# Reshaping a minibinder's interface with arsenate reductase

The starting design was a 77-residue, three-helix minibinder set against arsenate reductase from Pseudoscardovia. Every structure and outcome here was computed, and none was measured.

Target sequence: MNTKNPMDTGNSLDTGSPTIQNGAEDHSSERKTGERIVAFICTHNACRSQIAQAIAEHYQASDRRYAEFRFASAGTDIADSINPDAVRVLRDSRGIDMVARGQSPKTIGQIPAPDVAISMGCGVRCPFIGRPFDADWELDDPTGGTEEDFLRCIERIDSLVQHIPELYGRPSAQ

Starting binder sequence: PKSYLSKYLKSEEDYEIIIGQLEYGLKIALGGAEVSQENVDKLKSLVDDYFKKNKKPSNLEVNKAIYEMVMEVKALA

The predicted pose of the binder on its target:
Amino acid sequence: MNTKNPMDTGNSLDTGSPTIQNGAEDHSSERKTGERIVAFICTHNACRSQIAQAIAEHYQASDRRYAEFRFASAGTDIADSINPDAVRVLRDSRGIDMVARGQSPKTIGQIPAPDVAISMGCGVRCPFIGRPFDADWELDDPTGGTEEDFLRCIERIDSLVQHIPELYGRPSAQ
Amino acid sequence: PKSYLSKYLKSEEDYEIIIGQLEYGLKIALGGAEVSQENVDKLKSLVDDYFKKNKKPSNLEVNKAIYEMVMEVKALA
Repeated sequence: MNTKNPMDTGNSLDTGSPTIQNGAEDHSSERKTGERIVAFICTHNACRSQIAQAIAEHYQASDRRYAEFRFASAGTDIADSINPDAVRVLRDSRGIDMVARGQSPKTIGQIPAPDVAISMGCGVRCPFIGRPFDADWELDDPTGGTEEDFLRCIERIDSLVQHIPELYGRPSAQ
Repeated sequence: PKSYLSKYLKSEEDYEIIIGQLEYGLKIALGGAEVSQENVDKLKSLVDDYFKKNKKPSNLEVNKAIYEMVMEVKALA
């Protein structure tokens, strides 16, 4: 993810409008010293990996344990847009609007090289991303499913995201 | 036929998907250069050997093995 510092907390736009509106591409490839890139990967980057990025950035906005990370998501055969059901259900259930945050499907080459690569779940169909994955979250793809399928996916992602600081963060002095 | 496919890979289609991912991965590792048929055959041999020896690998284990196969063939090219 390119990001132009200084975002003050996580994605920094708490009001639902991106702080880095048209500047999203200004910070796409540059990374800060000590920043840890965590990338969520699925094939299309239209549902699970977008939800994961959104939830992680949402936690980052209010929880300093996430401050050292830069979250990104990508795919190898990307869709034209984020899945509309994913956008609607996440917004209605969690108050998180992925489109207003400026999220969009991206290829692997459009994000910074990840320090941590997390697969959403693809079995033998996992895309090659130029490095091994550090984890596979084995999420069912809710695409084409019911609202309950999306809610269950969101709930699992939320639980998994809460462990990122413990699993991938630097040990704290305190 | 390849009896090991029934334990991890559900079909010949799944096998072909893995081979395609390895070809793509090798192309990327070679800087975009075309992948020769000789190198495709090496990748197939590595895949066959891997699944003969590993009957119930996890998805993460297969992902790591795929990366290592690409890097092995790259080193020989």

The binder lay along a target loop running from Gly123 to Asp136. Binder residues Tyr8, Asp14 and Ile18 gathered around the target's Val124, while Gln21 of helix 1 hydrogen-bonded to the loop's backbone. On helix 3, Asn59 met target Gly123, and Leu60, Asn63, Tyr67 and Val70 covered the target from Phe128 to Ala135.

Each step applied one or more substitutions to the template, meaning the best design so far, and was judged against it.

## Helix 3 and the target loop

The first step, L60Y/V70I, altered binder Leu60, which rested on target Phe133 and Ala135, and Val70, which touched target Phe128. Predicted binding was weaker. Ile70 still met Phe128, but Tyr60 lay against target Asp134 instead, and binder Asn63 lost its hydrogen bond to the Phe133 backbone. The bulky ring may have fitted poorly, though neither substitution was tested alone.

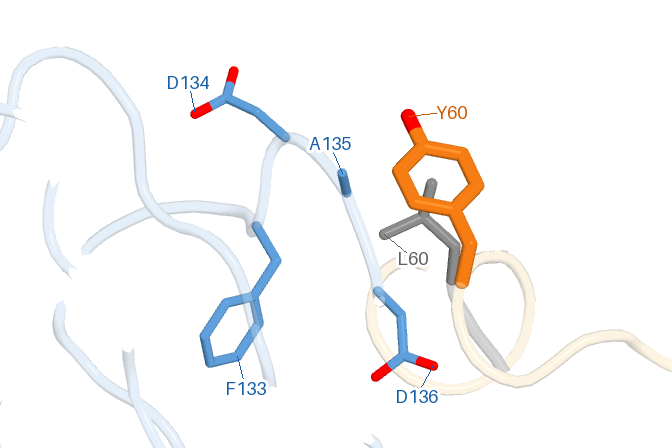
L60Y beside target Phe133 to Asp136, with the old side chain gray, the new one orange and target residues blue. These views use one predicted model apiece and draw its polar contacts as dashes; the text goes by what most predictions agree on, which may be fewer bonds.

N63Q/V70L lengthened two binder side chains: Asn63, bonded to the backbone of target Phe133, and Val70, next to Phe128. The calculation disfavored the pair. Both residues kept their neighbors, but the Phe133 hydrogen bond disappeared, as did the one from binder Gln21 to target Cys126. The added bulk may have displaced the loop.

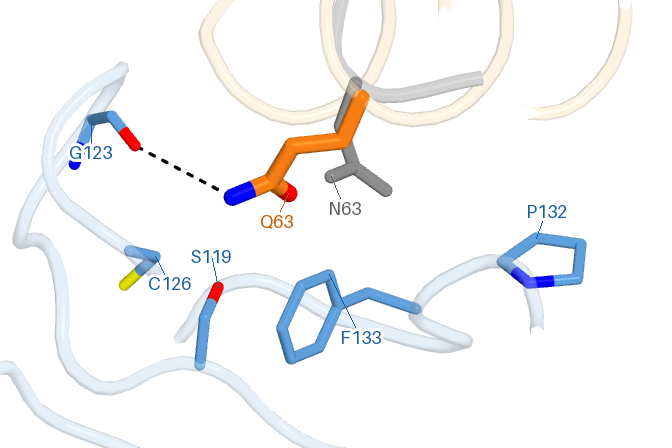
N63Q among target Ser119, Gly123, Cys126, Pro132 and Phe133.

In E61K/E68D, neither of the helix 3 glutamates being replaced had a lasting target contact. The result scored level with the template. The new residues also stayed clear of the target, probably explaining why even a charge reversal mattered little.

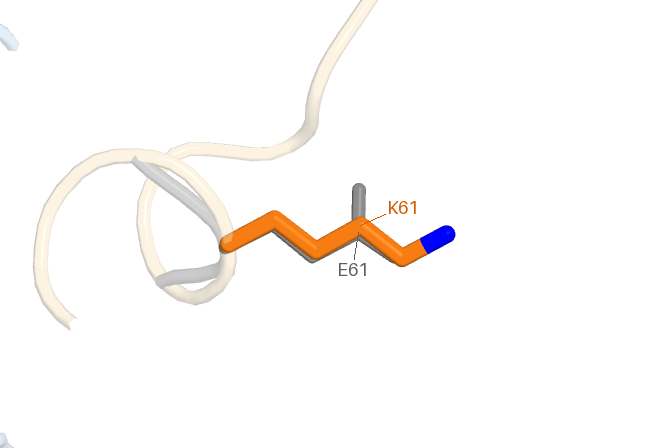
E61K, with the old binder laid onto the new pose and no target residue close enough to draw.

N63Q alone revisited the binder asparagine bonded to target Phe133. Predicted binding was essentially unchanged. Gln63 still touched Phe133 but hydrogen-bonded to target Ser119 instead, apparently an even trade. This pointed to V70L, alone or in combination, as the source of the earlier pair's loss.

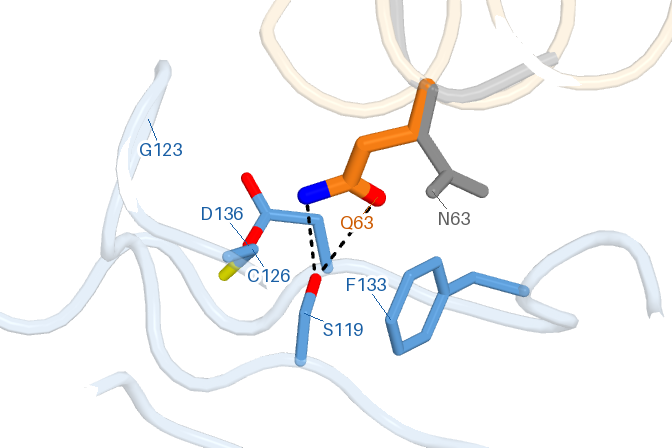
N63Q near target Ser119, Cys126 and Phe133, with the old binder overlaid on the new pose.

G25L/Y67F changed Gly25 of helix 1, which grazed target Phe128, and Tyr67 of helix 3, which lay across Phe128, Gly130, Arg131 and Pro132. The modelled interaction got weaker. Phe67 preserved the ring's contacts and Leu25 reached Phe128, but binder Val70 lost touch with that residue and Gln21 lost its Cys126 bond. Crowding by leucine was plausible, although the missing hydroxyl could also have mattered.

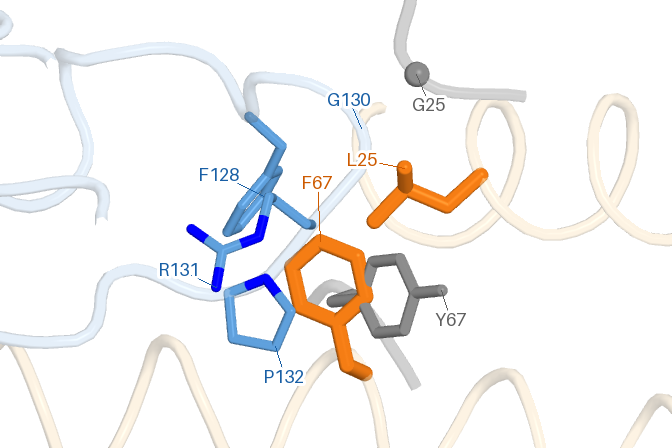
Y67F and G25L with target Phe128, Gly130, Arg131 and Pro132.

L60T put a short, polar residue in place of the binder leucine covering target Phe133 and Ala135. It scored below the template. Thr60 only brushed those residues and Asp136, and a new contact between binder Asn59 and Asp136 did not compensate. The patch seemed to need leucine's nonpolar reach.

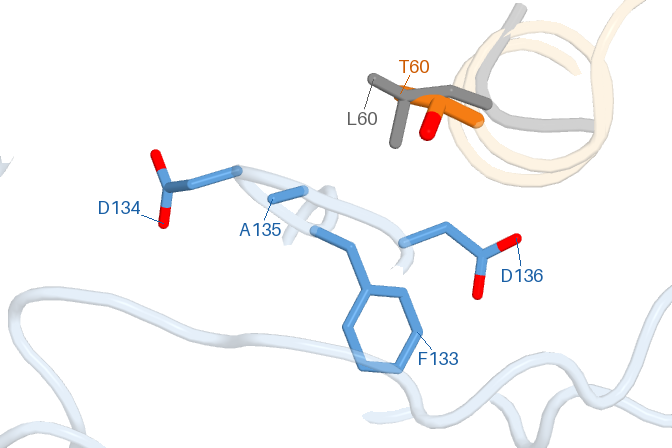
L60T next to target Phe133, Asp134, Ala135 and Asp136.

## The loop backbone and the rim near Phe128

N63D gave a negative charge to the binder residue hydrogen-bonded to target Phe133. The calculation showed no preference. Asp63 kept both the bond and the contact. Because aspartate's side chain normally only accepts hydrogen bonds, an acceptor appeared sufficient for this link.

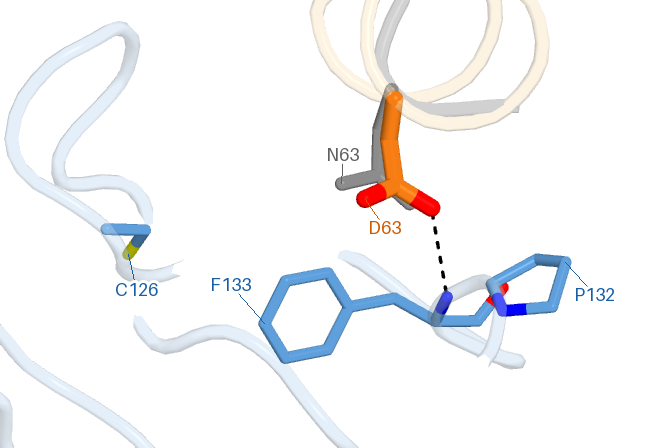
N63D alongside target Cys126, Pro132 and Phe133.

Q21N shortened the helix 1 glutamine that leaned on target Arg125 and bonded to the backbone of Arg125 and Cys126. The modelled interaction held steady. Asn21 retained the hydrogen bonds without leaning on Arg125, suggesting that the amide mattered more than the length of its stem.

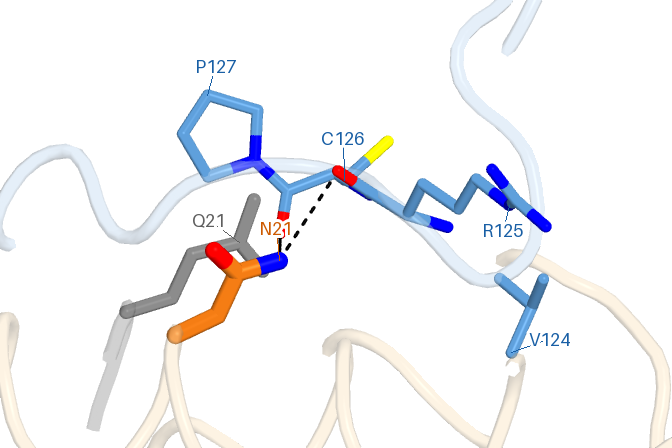
Q21N with target Val124, Arg125, Cys126 and Pro127.

Y24N removed a helix 1 ring that made glancing contact with target Phe128. Predicted binding stayed about the same. Asn24 found no steady partner, so the tyrosine had probably contributed little.

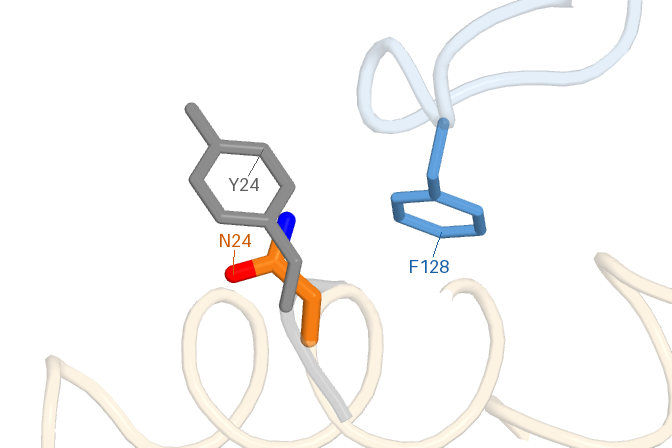
Y24N and target Phe128.

Y24I replaced the same binder tyrosine at the edge of Phe128 with a branched hydrocarbon. This scored on a par with the template. Ile24 made no persistent contact either, and the position appeared tolerant of polar and nonpolar residues alike.

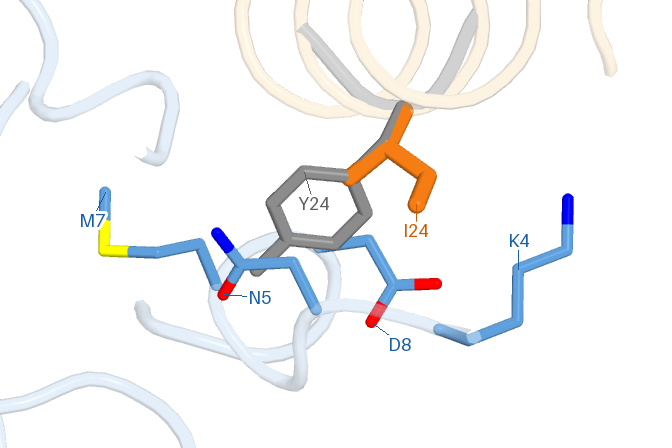
Y24I with target Lys4, Asn5, Met7 and Asp8, the old binder superimposed on the new pose.

N63S placed a small hydroxyl side chain where binder Asn63 bonded to target Phe133. Predicted binding was stronger, and this design became the template. Ser63 kept the backbone bond and contact, while binder Ile18 and Gln21 gained contact with target Pro127. The shorter side chain may have let the loop settle closer. Gln21 again lost its Cys126 bond, so that loss alone was unlikely to explain the earlier setbacks.

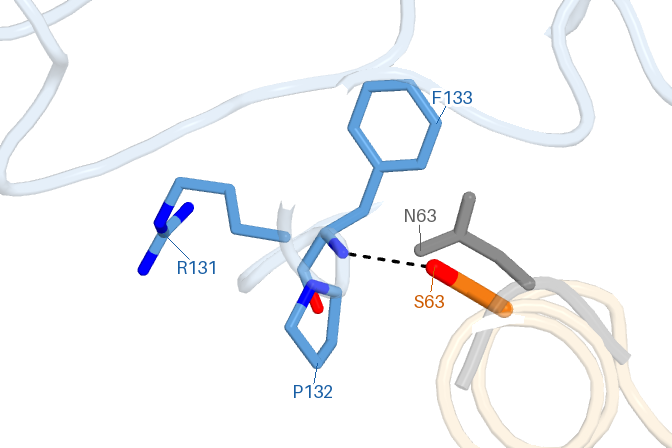
N63S by target Arg131, Pro132 and Phe133, with the old binder laid onto the new pose.

## The surface around Phe133 and Asp136

N59M replaced Asn59 of helix 3, which in the new template touched and hydrogen-bonded to target Asp136. The calculation rated it about equal. Met59 lay against Phe133 and Asp136, but the pose shifted and binder Tyr8 lost a backbone bond to target Val124. New nonpolar contact may simply have offset the lost bonds.

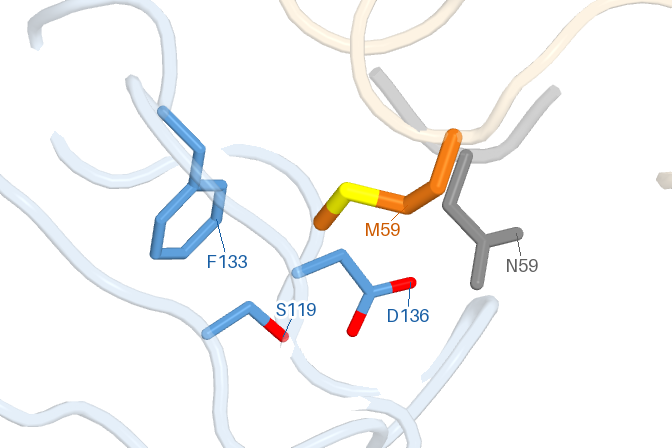
N59M facing target Ser119, Phe133 and Asp136.

N59F exchanged that same partner of target Asp136 for an aromatic residue. The modelled interaction got stronger, and the substitution was carried forward. Phe59 spanned target Ser119, Gly123, Phe133 and Asp136, and binder Ile17 gained contact with Arg125. A broad, rigid ring probably filled this surface better than flexible methionine had.

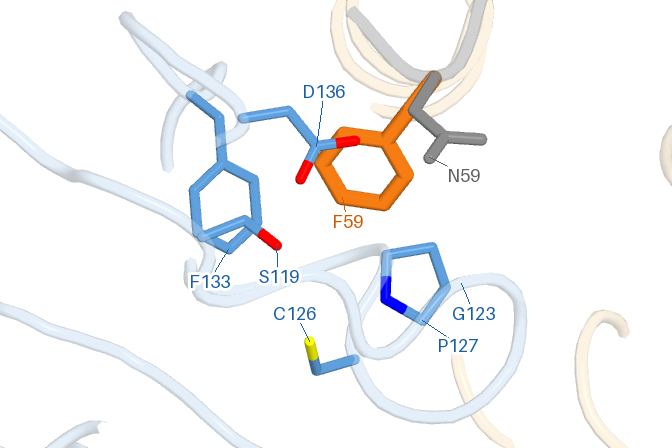
N59F amid target Ser119, Gly123, Cys126, Pro127, Phe133 and Asp136.

L60R/V70E introduced charges at binder Leu60, now against target Phe133, Asp134 and Ala135, and at Val70, against Phe128. The pair scored far below the template. Arg60 traded leucine's contacts for a salt bridge to Asp134, Glu70 remained on Phe128, and binder Tyr8 lost its hold on target Gly123. Even another salt bridge, from binder Asp14 to target Arg125, did not compensate. Lost nonpolar contact and the cost of stripping water from a carboxylate were likely causes, but could not be separated.

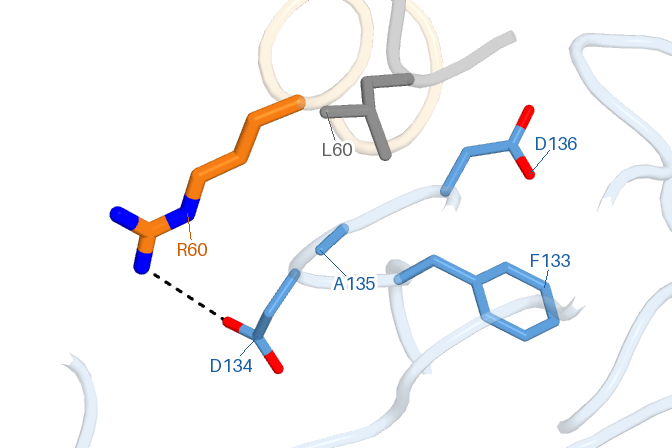
L60R with target Phe133, Asp134, Ala135 and Asp136.

## The periphery of the interface

K7N/I28E changed a binder loop lysine and a helix 1 isoleucine, neither in steady contact with the target. The calculation favored the pair, and both joined the template. The new residues also stayed off the target, although binder Leu22 now reached target Phe128. The effect was presumably indirect, and the contacts did not reveal which substitution was responsible.

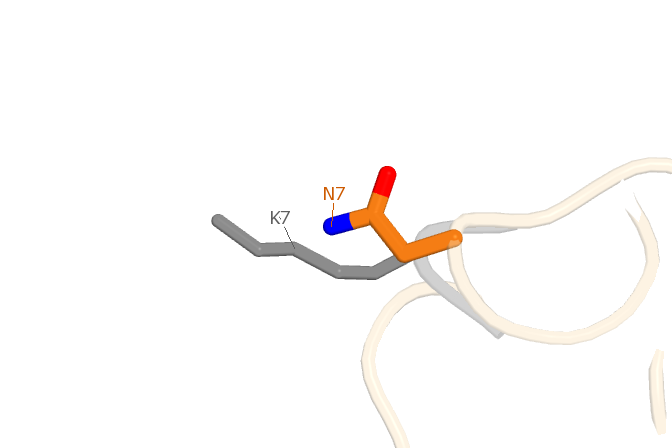
K7N, with no target residue near enough to be shown.

K56D reversed the charge of a binder loop lysine that had no regular target partner. Predicted binding hardly moved, and the template was kept. Asp56 likewise made no lasting contact. Binder Tyr8 lost its contact with target Gly123 and its bond to Val124, at no evident cost.

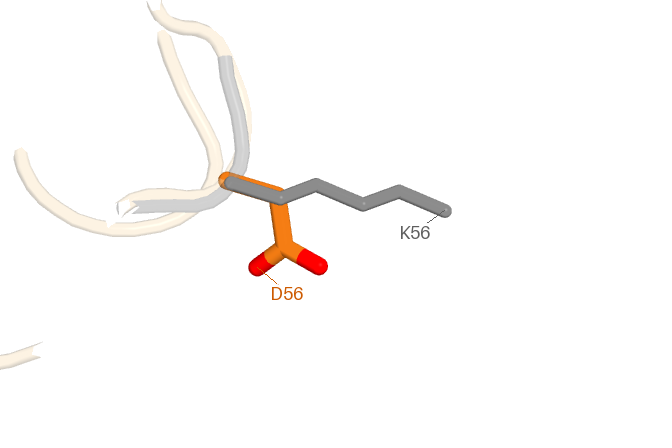
K56D, with the old binder overlaid on the new pose and no target residue in drawing range.

K52L replaced a helix 2 lysine that also lay off the interface. It scored about the same as the template and was not retained. Leu52 did not engage the target, and an added contact between binder Tyr67 and target Phe128 brought no clear benefit.

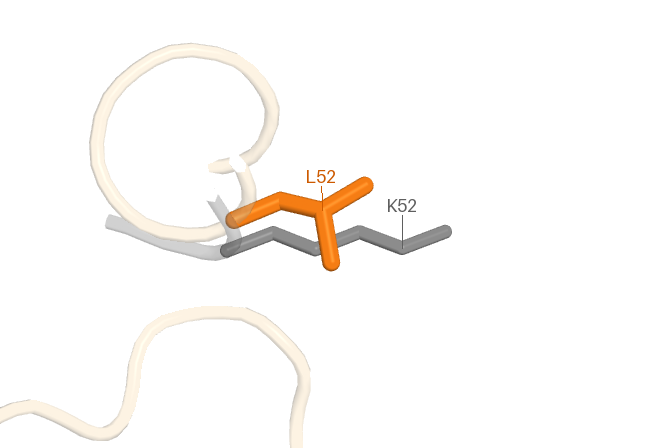
K52L, with no target residue close enough to appear.

## The assembled interface

The best design carried K7N/I28E/N59F/N63S. Its predicted binding was far stronger than that of the starting design, and its interface was modelled with confidence.

Final binder sequence: PKSYLSNYLKSEEDYEIIIGQLEYGLKEALGGAEVSQENVDKLKSLVDDYFKKNKKPSFLEVSKAIYEMVMEVKALA

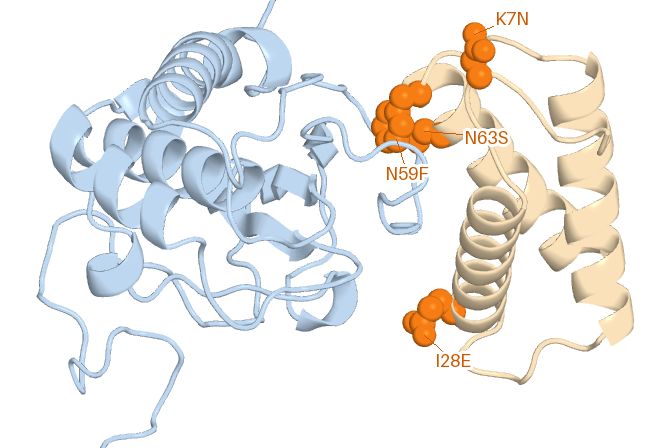
The final complex, with the target pale blue, the binder pale orange and side chains that differ from the start as orange spheres.

The predictions favored a binder that hydrogen-bonded to the target loop's backbone while covering its nonpolar surfaces. At one end, binder Tyr8 bonded to Gly123 and Val124, Gln21 bonded to Val124 and Cys126, and Glu13 formed a salt bridge with Arg125. Either amide side chain had served at position 21. In the middle, binder Leu22, Ile66 and Val70 surrounded target Phe128, and Tyr67 covered Gly130 to Pro132. Around target Phe133, the preferred binder residues were an aromatic ring at 59, leucine at 60 and a small hydrogen-bonding serine at 63.

The calculation disfavored threonine at 60, along with paired changes that put tyrosine or arginine there or added bulk or charge beside target Phe128. Substitutions away from the interface were mostly neutral, with K7N/I28E the exception. Above all, the predictions favored preserving a close nonpolar fit over trading it for salt bridges.